A phenylalanine in a proline-rich loop is the landmark of this site on a PIG-L family deacetylase from Actinomycetes. Nearby, a target helix presents a valine, a proline and a tryptophan, followed by two arginines. The binder is a 67-residue minibinder that lays two helices across this surface. All structures here are models, and every effect on binding is predicted from the modelled interface rather than measured.

Target sequence: MSGRRFAECEISDPGTPLDVWQPWIRRLPTVDPAEFATAPLQIIAPHPDDEVLGVGALAAYLTDADVSVSIIAVTDGEASHPGSPTRTPADLAAVRRQESERAARVLGIDDITYLGLPDGRVGENEDRLVALLSERITVGATVAAPLRDDGHPDHEATARAAITAARRRGARVIEYPIWMWHWSFPADPAIDWPRARRLELPPTTAARKREAADHFRTQTEPLSPDPADRAVLPPHVLERLLGLDEVVLL

Starting binder sequence: SKSKKKRIKKYLKAIIAILKAIDALEELEEESDDEDEKFALRMIIRILEAIEEIVAFELRRIRRQKR

In the starting design, the binder's first helix sets Leu12 against target Thr16, Ile15 against target Pro186, Ile16 against target Asp19 and Val20, and Leu19 against target Pro23, Trp24 and Pro186. The second helix follows the loop, with binder Ala56, Leu59, Arg60 and Arg63 gathered around the landmark, target Phe185. Salt bridges join binder Lys5 to target Asp13, binder Arg60 to target Asp188, and binder Glu26 and Glu49 to target Arg27.

All mutations are in the binder. Each mutant is built on and compared with the working design, the best one so far, which at first is the starting design.

Leu59→Trp/Arg60→His is predicted to weaken binding greatly and is discarded. In the working design, both second-helix residues lie against target Phe185, and Arg60 also meets target Trp183 and Pro189 while pairing with Asp188. The mutant cannot be placed reliably on the target, so its contacts are unknown. Tryptophan may be too bulky, and the shorter, mostly neutral histidine is a poor substitute in a salt bridge, but the two effects cannot be separated.

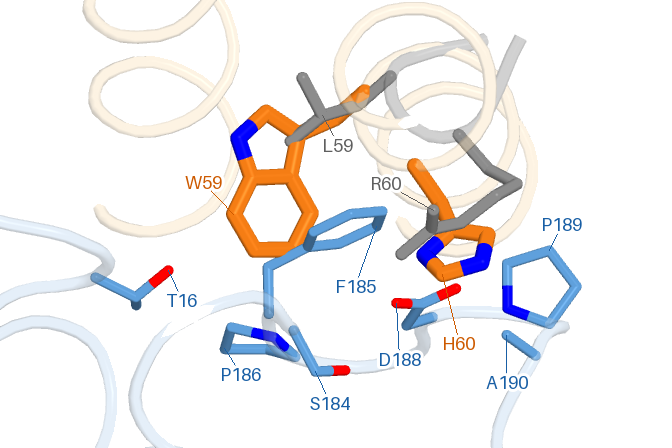
Leu59→Trp/Arg60→His laid onto the earlier design's pose near target Phe185, Asp188 and Pro189, with old side chains in gray, new ones in orange and target residues in blue. Each close-up shows one of several predicted models, with close polar atoms joined by dashes; the text follows the consensus of the predictions, so the two can differ.

Glu52→Leu/Phe57→Ala is expected to help a great deal and becomes the working design. On the second helix, Glu52 holds a charged side chain against target Trp24. Leucine keeps that contact and extends it to target Ala187, plausibly a better match for a nonpolar patch. Phe57 rests on target Pro189, which the small alanine only grazes. The gain could come from the leucine, from removing the ring, or from both.

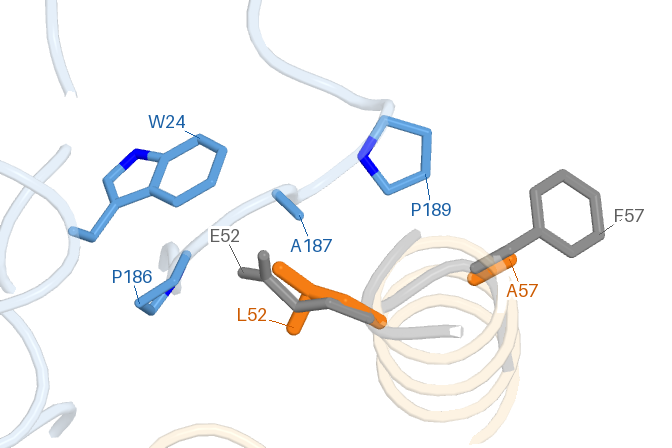
Glu52→Leu/Phe57→Ala with target Trp24, Pro186, Ala187 and Pro189.

Ile22→Met/Arg63→Lys/Arg64→Glu is predicted to strengthen binding, and all three mutations are carried forward. On the first helix, Ile22 hardly reaches target Arg27, whereas the longer methionine lies along it. Near the end of the second helix, Lys63 settles against target Phe185, where the arginine in the working design only brushes this ring and its surroundings. Arg64 sits close to a like charge, target Arg5, and glutamate turns that encounter into a salt bridge. The charge reversal is an appealing explanation, though none of the three is tested alone.

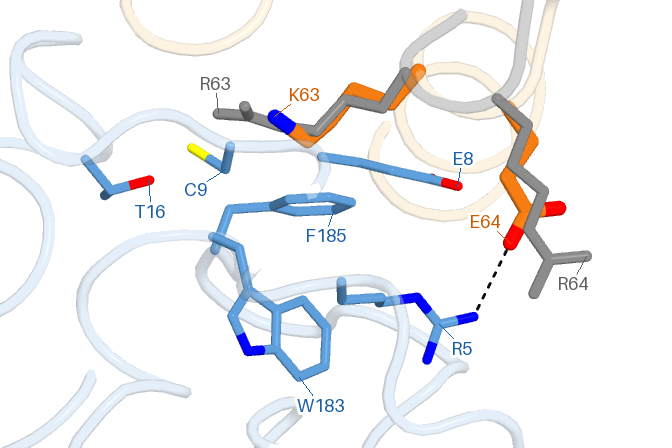
Arg63→Lys and Arg64→Glu with target Arg5, Glu8, Trp183 and Phe185.

Arg60→Lys is expected to hurt, so the arginine stays. Lysine remains close to the positive charge of target Arg5 and touches target Pro189 and Ala190, but it loses the contact with Phe185 and the salt bridge to Asp188. Binder Glu64 also loses its bridge to target Arg5. Positive charge alone appears insufficient here: arginine's longer reach and flat guanidinium group probably let it serve the ring and the aspartate together.

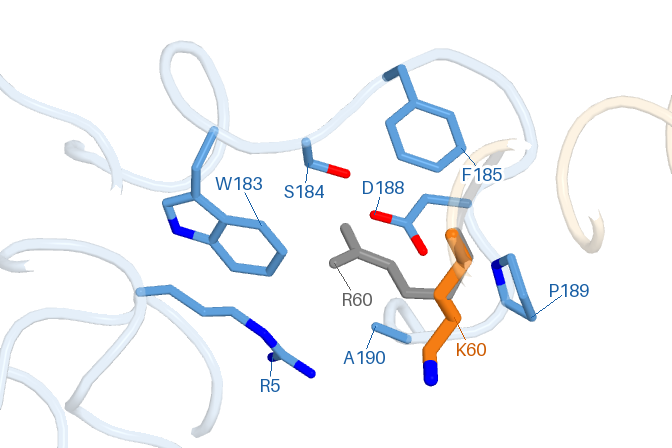
Arg60→Lys with target Arg5, Phe185, Asp188, Pro189 and Ala190.

With Leu59→Gln, binding is predicted to weaken, and the leucine is retained. Glutamine still lies against target Phe185, and binder Lys63 even gains a hydrogen bond to the backbone of target Trp183. The contacts alone therefore do not explain the loss. A likely reason is that a polar amide makes a poorer neighbour for the aromatic ring than leucine's hydrocarbon side chain.

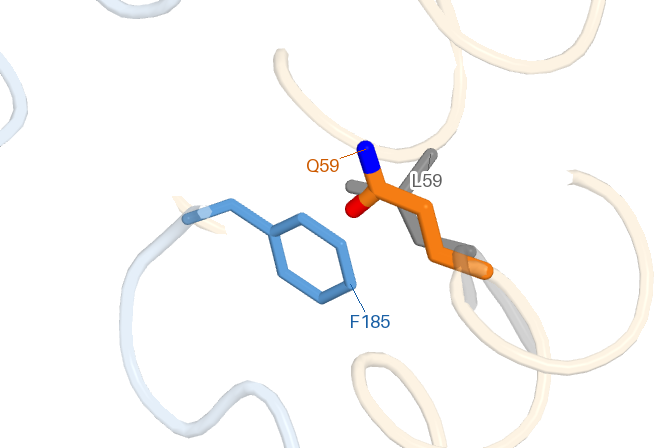
Leu59→Gln beside target Phe185.

Ala56→Trp is expected to hurt badly and is dropped. Ala56 fits against target Phe185 and Ala187, where the second helix runs close to the loop. With tryptophan there, the models give no dependable arrangement of the complex. The simplest inference is that a space suited to a methyl group cannot take an indole ring.

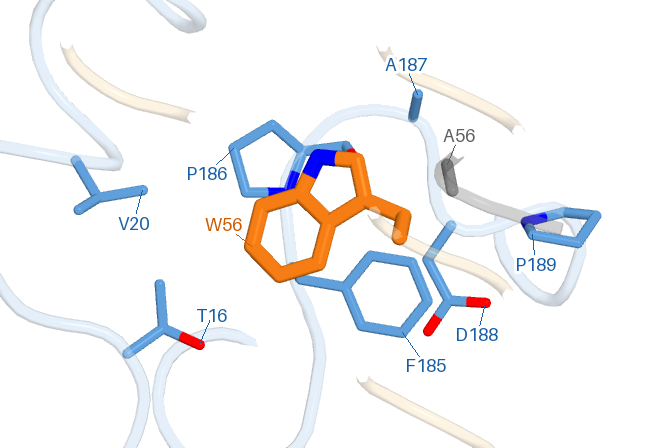
Ala56→Trp with target Val20, Phe185, Pro186 and Ala187.

Ile16→Leu is predicted to strengthen binding and joins the working design. Before the mutation, this first-helix position touches target Val20 and Pro23, while leucine keeps only Val20, so added contact does not account for the gain. Leucine favors helices more than the β-branched isoleucine does, and its shape may sit more comfortably against the valine.

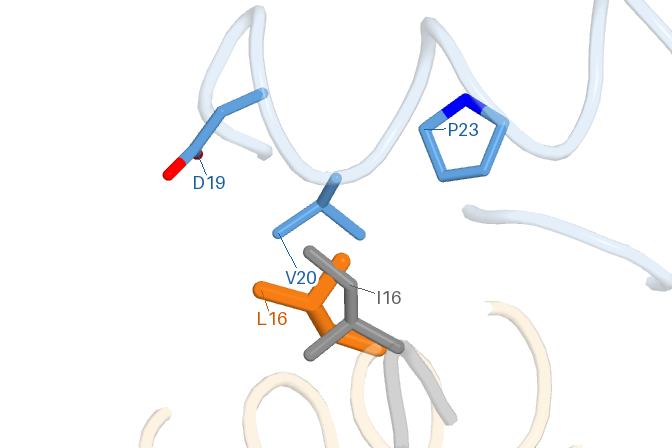
Ile16→Leu with target Asp19, Val20 and Pro23.

Ala57→Met leaves predicted binding about the same, and alanine remains. Despite its length, methionine only skims target Pro189, just as alanine does. Extra nonpolar bulk at this second-helix position seems to find little to hold.

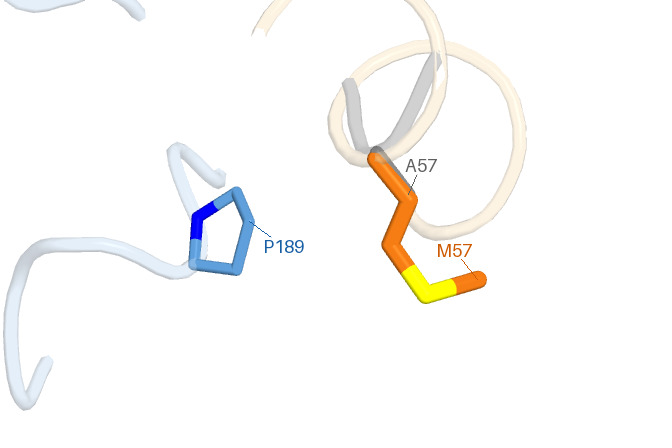
Ala57→Met beside target Pro189.

Lys63→Val is expected neither to help nor to hurt and is not adopted. Lysine rests against target Phe185, and the shorter valine makes only glancing contact with it. This suggests that position 63, unlike position 59, contributes little through its contact with the ring.

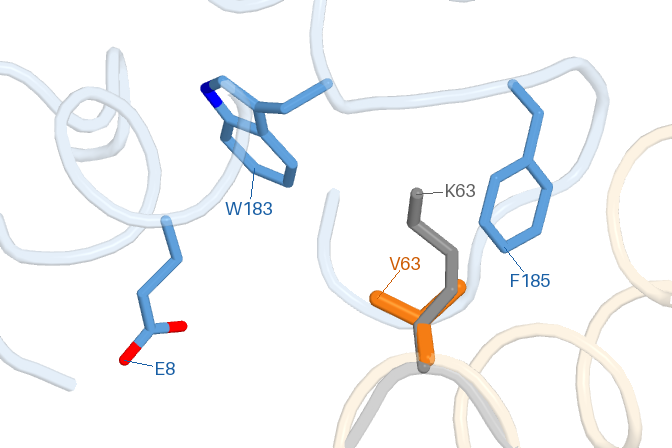
Lys63→Val with target Glu8, Trp183 and Phe185.

For Glu53→Gln, no real change in binding is predicted, so the working design stands. The second-helix glutamate has no lasting contact with the target, and glutamine just brushes target Ala187. With no salt bridge to the target at stake, removing the charge appears to cost little.

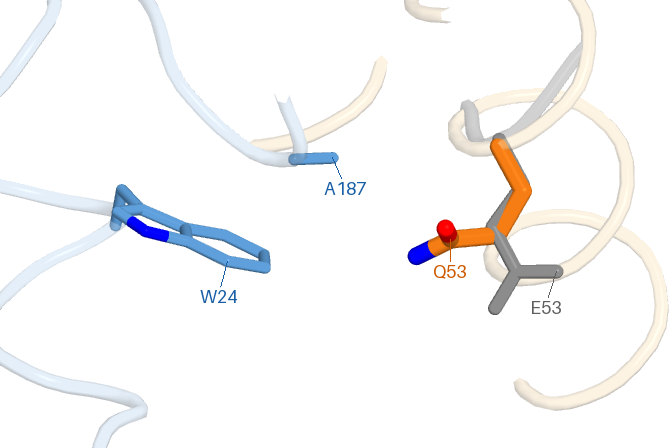
Glu53→Gln with target Trp24 and Ala187.

Glu26→Leu is predicted to make little difference and is set aside. The first-helix glutamate forms a salt bridge with target Arg27, whereas leucine finds no steady partner, and binder Asp23 loses its own bridge to that arginine as well. Such pairs may be worth little when exposed, because water competes for both charges. Binder Glu49 also remains available to target Arg27.

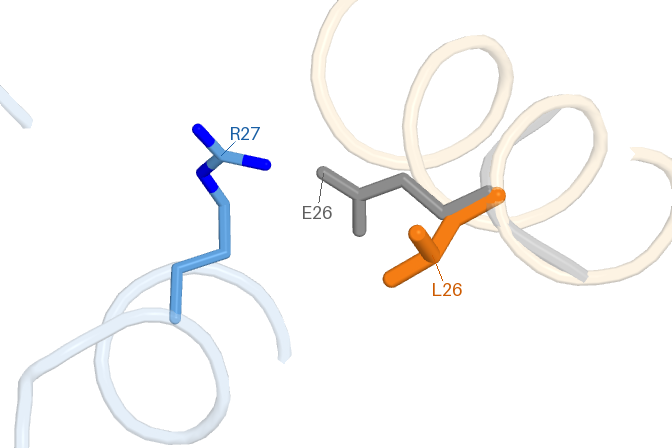
Glu26→Leu beside target Arg27.

Ile62→Val has no appreciable predicted effect on binding, and isoleucine stays. Neither side chain makes steady contact with the target from this spot on the second helix, which fits the indifference to one methyl group.

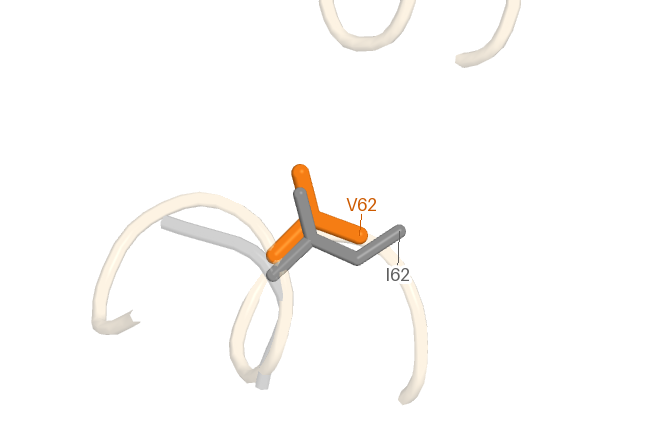
Ile62→Val, with no target residue close enough to be drawn.

Glu26→Asp/Ile47→Glu/Glu49→Asp is expected to leave binding much as it is and is not carried forward. Asp26 preserves the salt bridge to target Arg27, but on the second helix the shortened Asp49 no longer holds that arginine. Position 47 stays out of the interface with either residue. Once more, target Arg27 can apparently give up an acidic partner without a clear penalty.

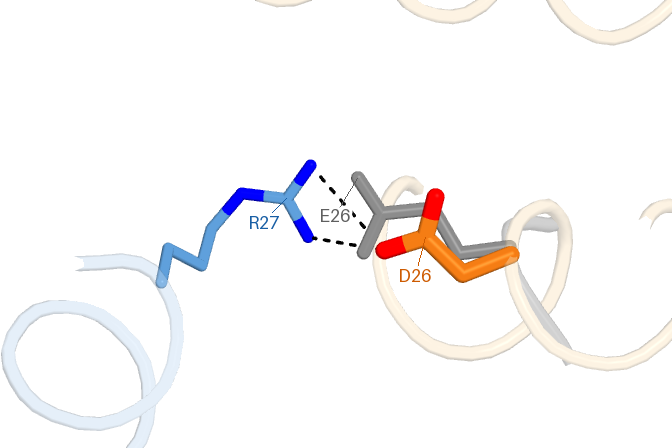
Glu26→Asp beside target Arg27.

Glu26→Asp/Ala56→Arg/Arg60→Leu is predicted to weaken binding sharply and is discarded. Asp26 again pairs with target Arg27. Arg56 touches target Phe185 and Ala187, as alanine does, and extends to Pro189. Leu60 keeps contact with target Phe185 and Pro189 but cannot form the salt bridge to Asp188. Elsewhere, binder Leu16 gains contact with target Asp19, and binder Glu64 loses its bridge to target Arg5.

Since Asp26 is tolerated in the preceding mutant, suspicion falls on the other two mutations. A large residue at 56 and the loss of arginine at 60 each echo an earlier setback, although their shares here are unknown.

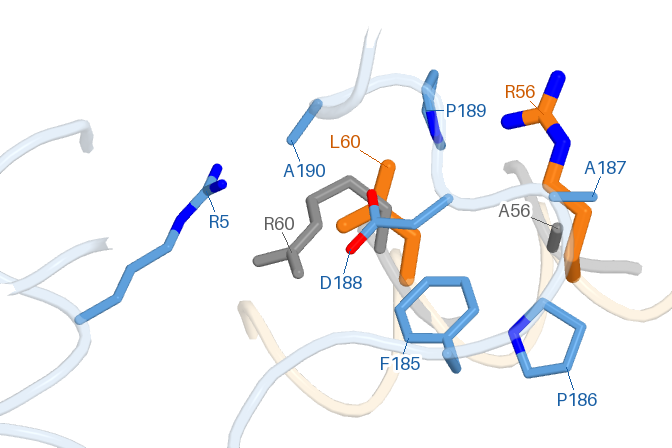
Ala56→Arg and Arg60→Leu with target Arg5, Phe185, Ala187, Asp188 and Pro189.

With Glu26→Asp/Asp36→Gly/Lys63→Phe, predicted binding holds roughly steady, and the working design is unchanged. Asp26 maintains the pairing with target Arg27, and position 36 on the second helix has no steady target contact before or after. Phe63 lies against target Phe185 as lysine does. Bringing two aromatic rings together offers no evident benefit in this combination, consistent with a permissive position 63.

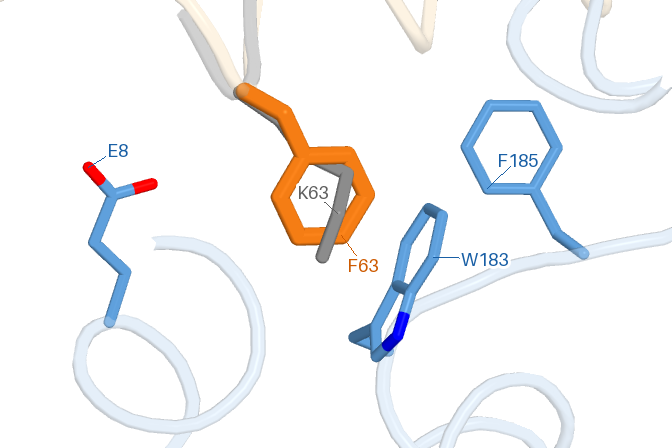
Lys63→Phe with target Glu8, Trp183 and Phe185.

Asp23→Gln is expected to be about neutral for binding and is not kept. From the first helix, the aspartate forms salt bridges with target Arg26 and Arg27, while glutamine holds neither. Attractive as these bridges look in the model, they seem to add little, perhaps because the arginines are equally well served by water.

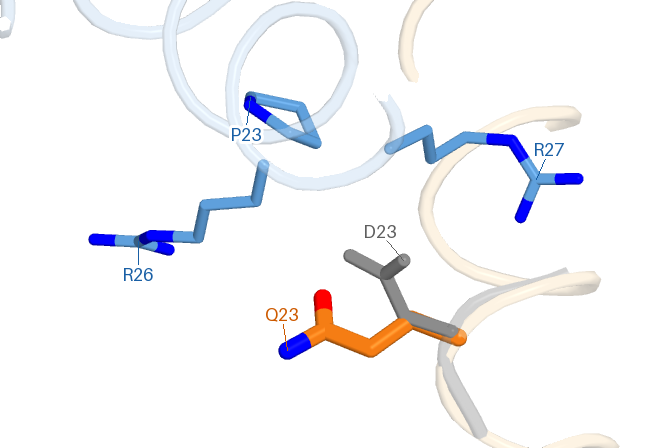
Asp23→Gln with target Pro23, Arg26 and Arg27.

Leu19→Met/Glu26→Gln is predicted neither to strengthen nor to weaken binding, and neither mutation is adopted. Methionine takes over leucine's contacts with target Pro23, Trp24 and Pro186, so a flexible nonpolar chain of similar size appears to fill the same space. Gln26 replaces the salt bridge to target Arg27 with a hydrogen bond, in keeping with the tolerance already seen there.

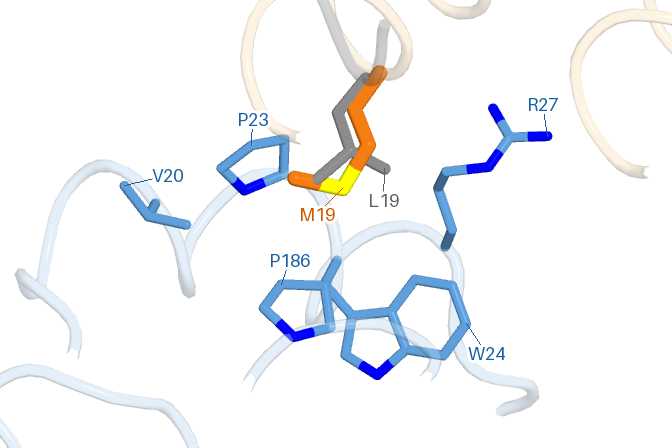
Leu19→Met with target Val20, Pro23, Trp24 and Pro186.

The best design overall carries Ile16→Leu/Ile22→Met/Glu52→Leu/Phe57→Ala/Arg63→Lys/Arg64→Glu. It is predicted to bind far more strongly than the starting design, and its interface is modelled with confidence.

Final binder sequence: SKSKKKRIKKYLKAILAILKAMDALEELEEESDDEDEKFALRMIIRILEAILEIVAAELRRIKEQKR

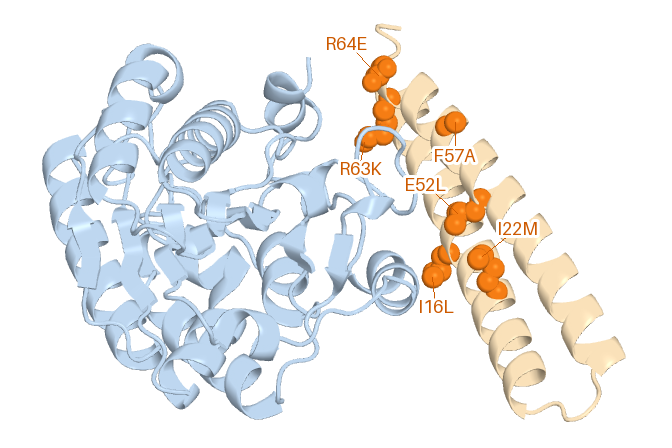
The whole final complex, with the target in pale blue, the binder in pale orange and the side chains that differ from the start as orange spheres.

Against this target, the predictions favor a close, largely nonpolar fit to the Phe185 loop and the neighbouring Trp24 helix. At the loop, they favor a small alanine at binder position 56, leucine at 59, and arginine at 60, where it both touches target Phe185 and pairs with target Asp188. Along the target helix, they favor binder Leu16 against Val20, and leucine or methionine at binder position 19 against Pro23, Trp24 and Pro186. Binder Leu52 with Ala57, and Met22 with Lys63 and Glu64, are favored as groups, placing a nonpolar side chain by target Trp24 and an acid by target Arg5. Binder Lys5, Leu12 and Ile15 also contact the target, but their preferences are untested.

Binder positions 23, 26, 49, 53 and 63 look tolerant, and no single salt bridge to target Arg26 or Arg27 appears essential. What the predictions advise against lies around target Phe185: bulk at binder position 56, a polar amide at 59, and replacement of Arg60, even by lysine.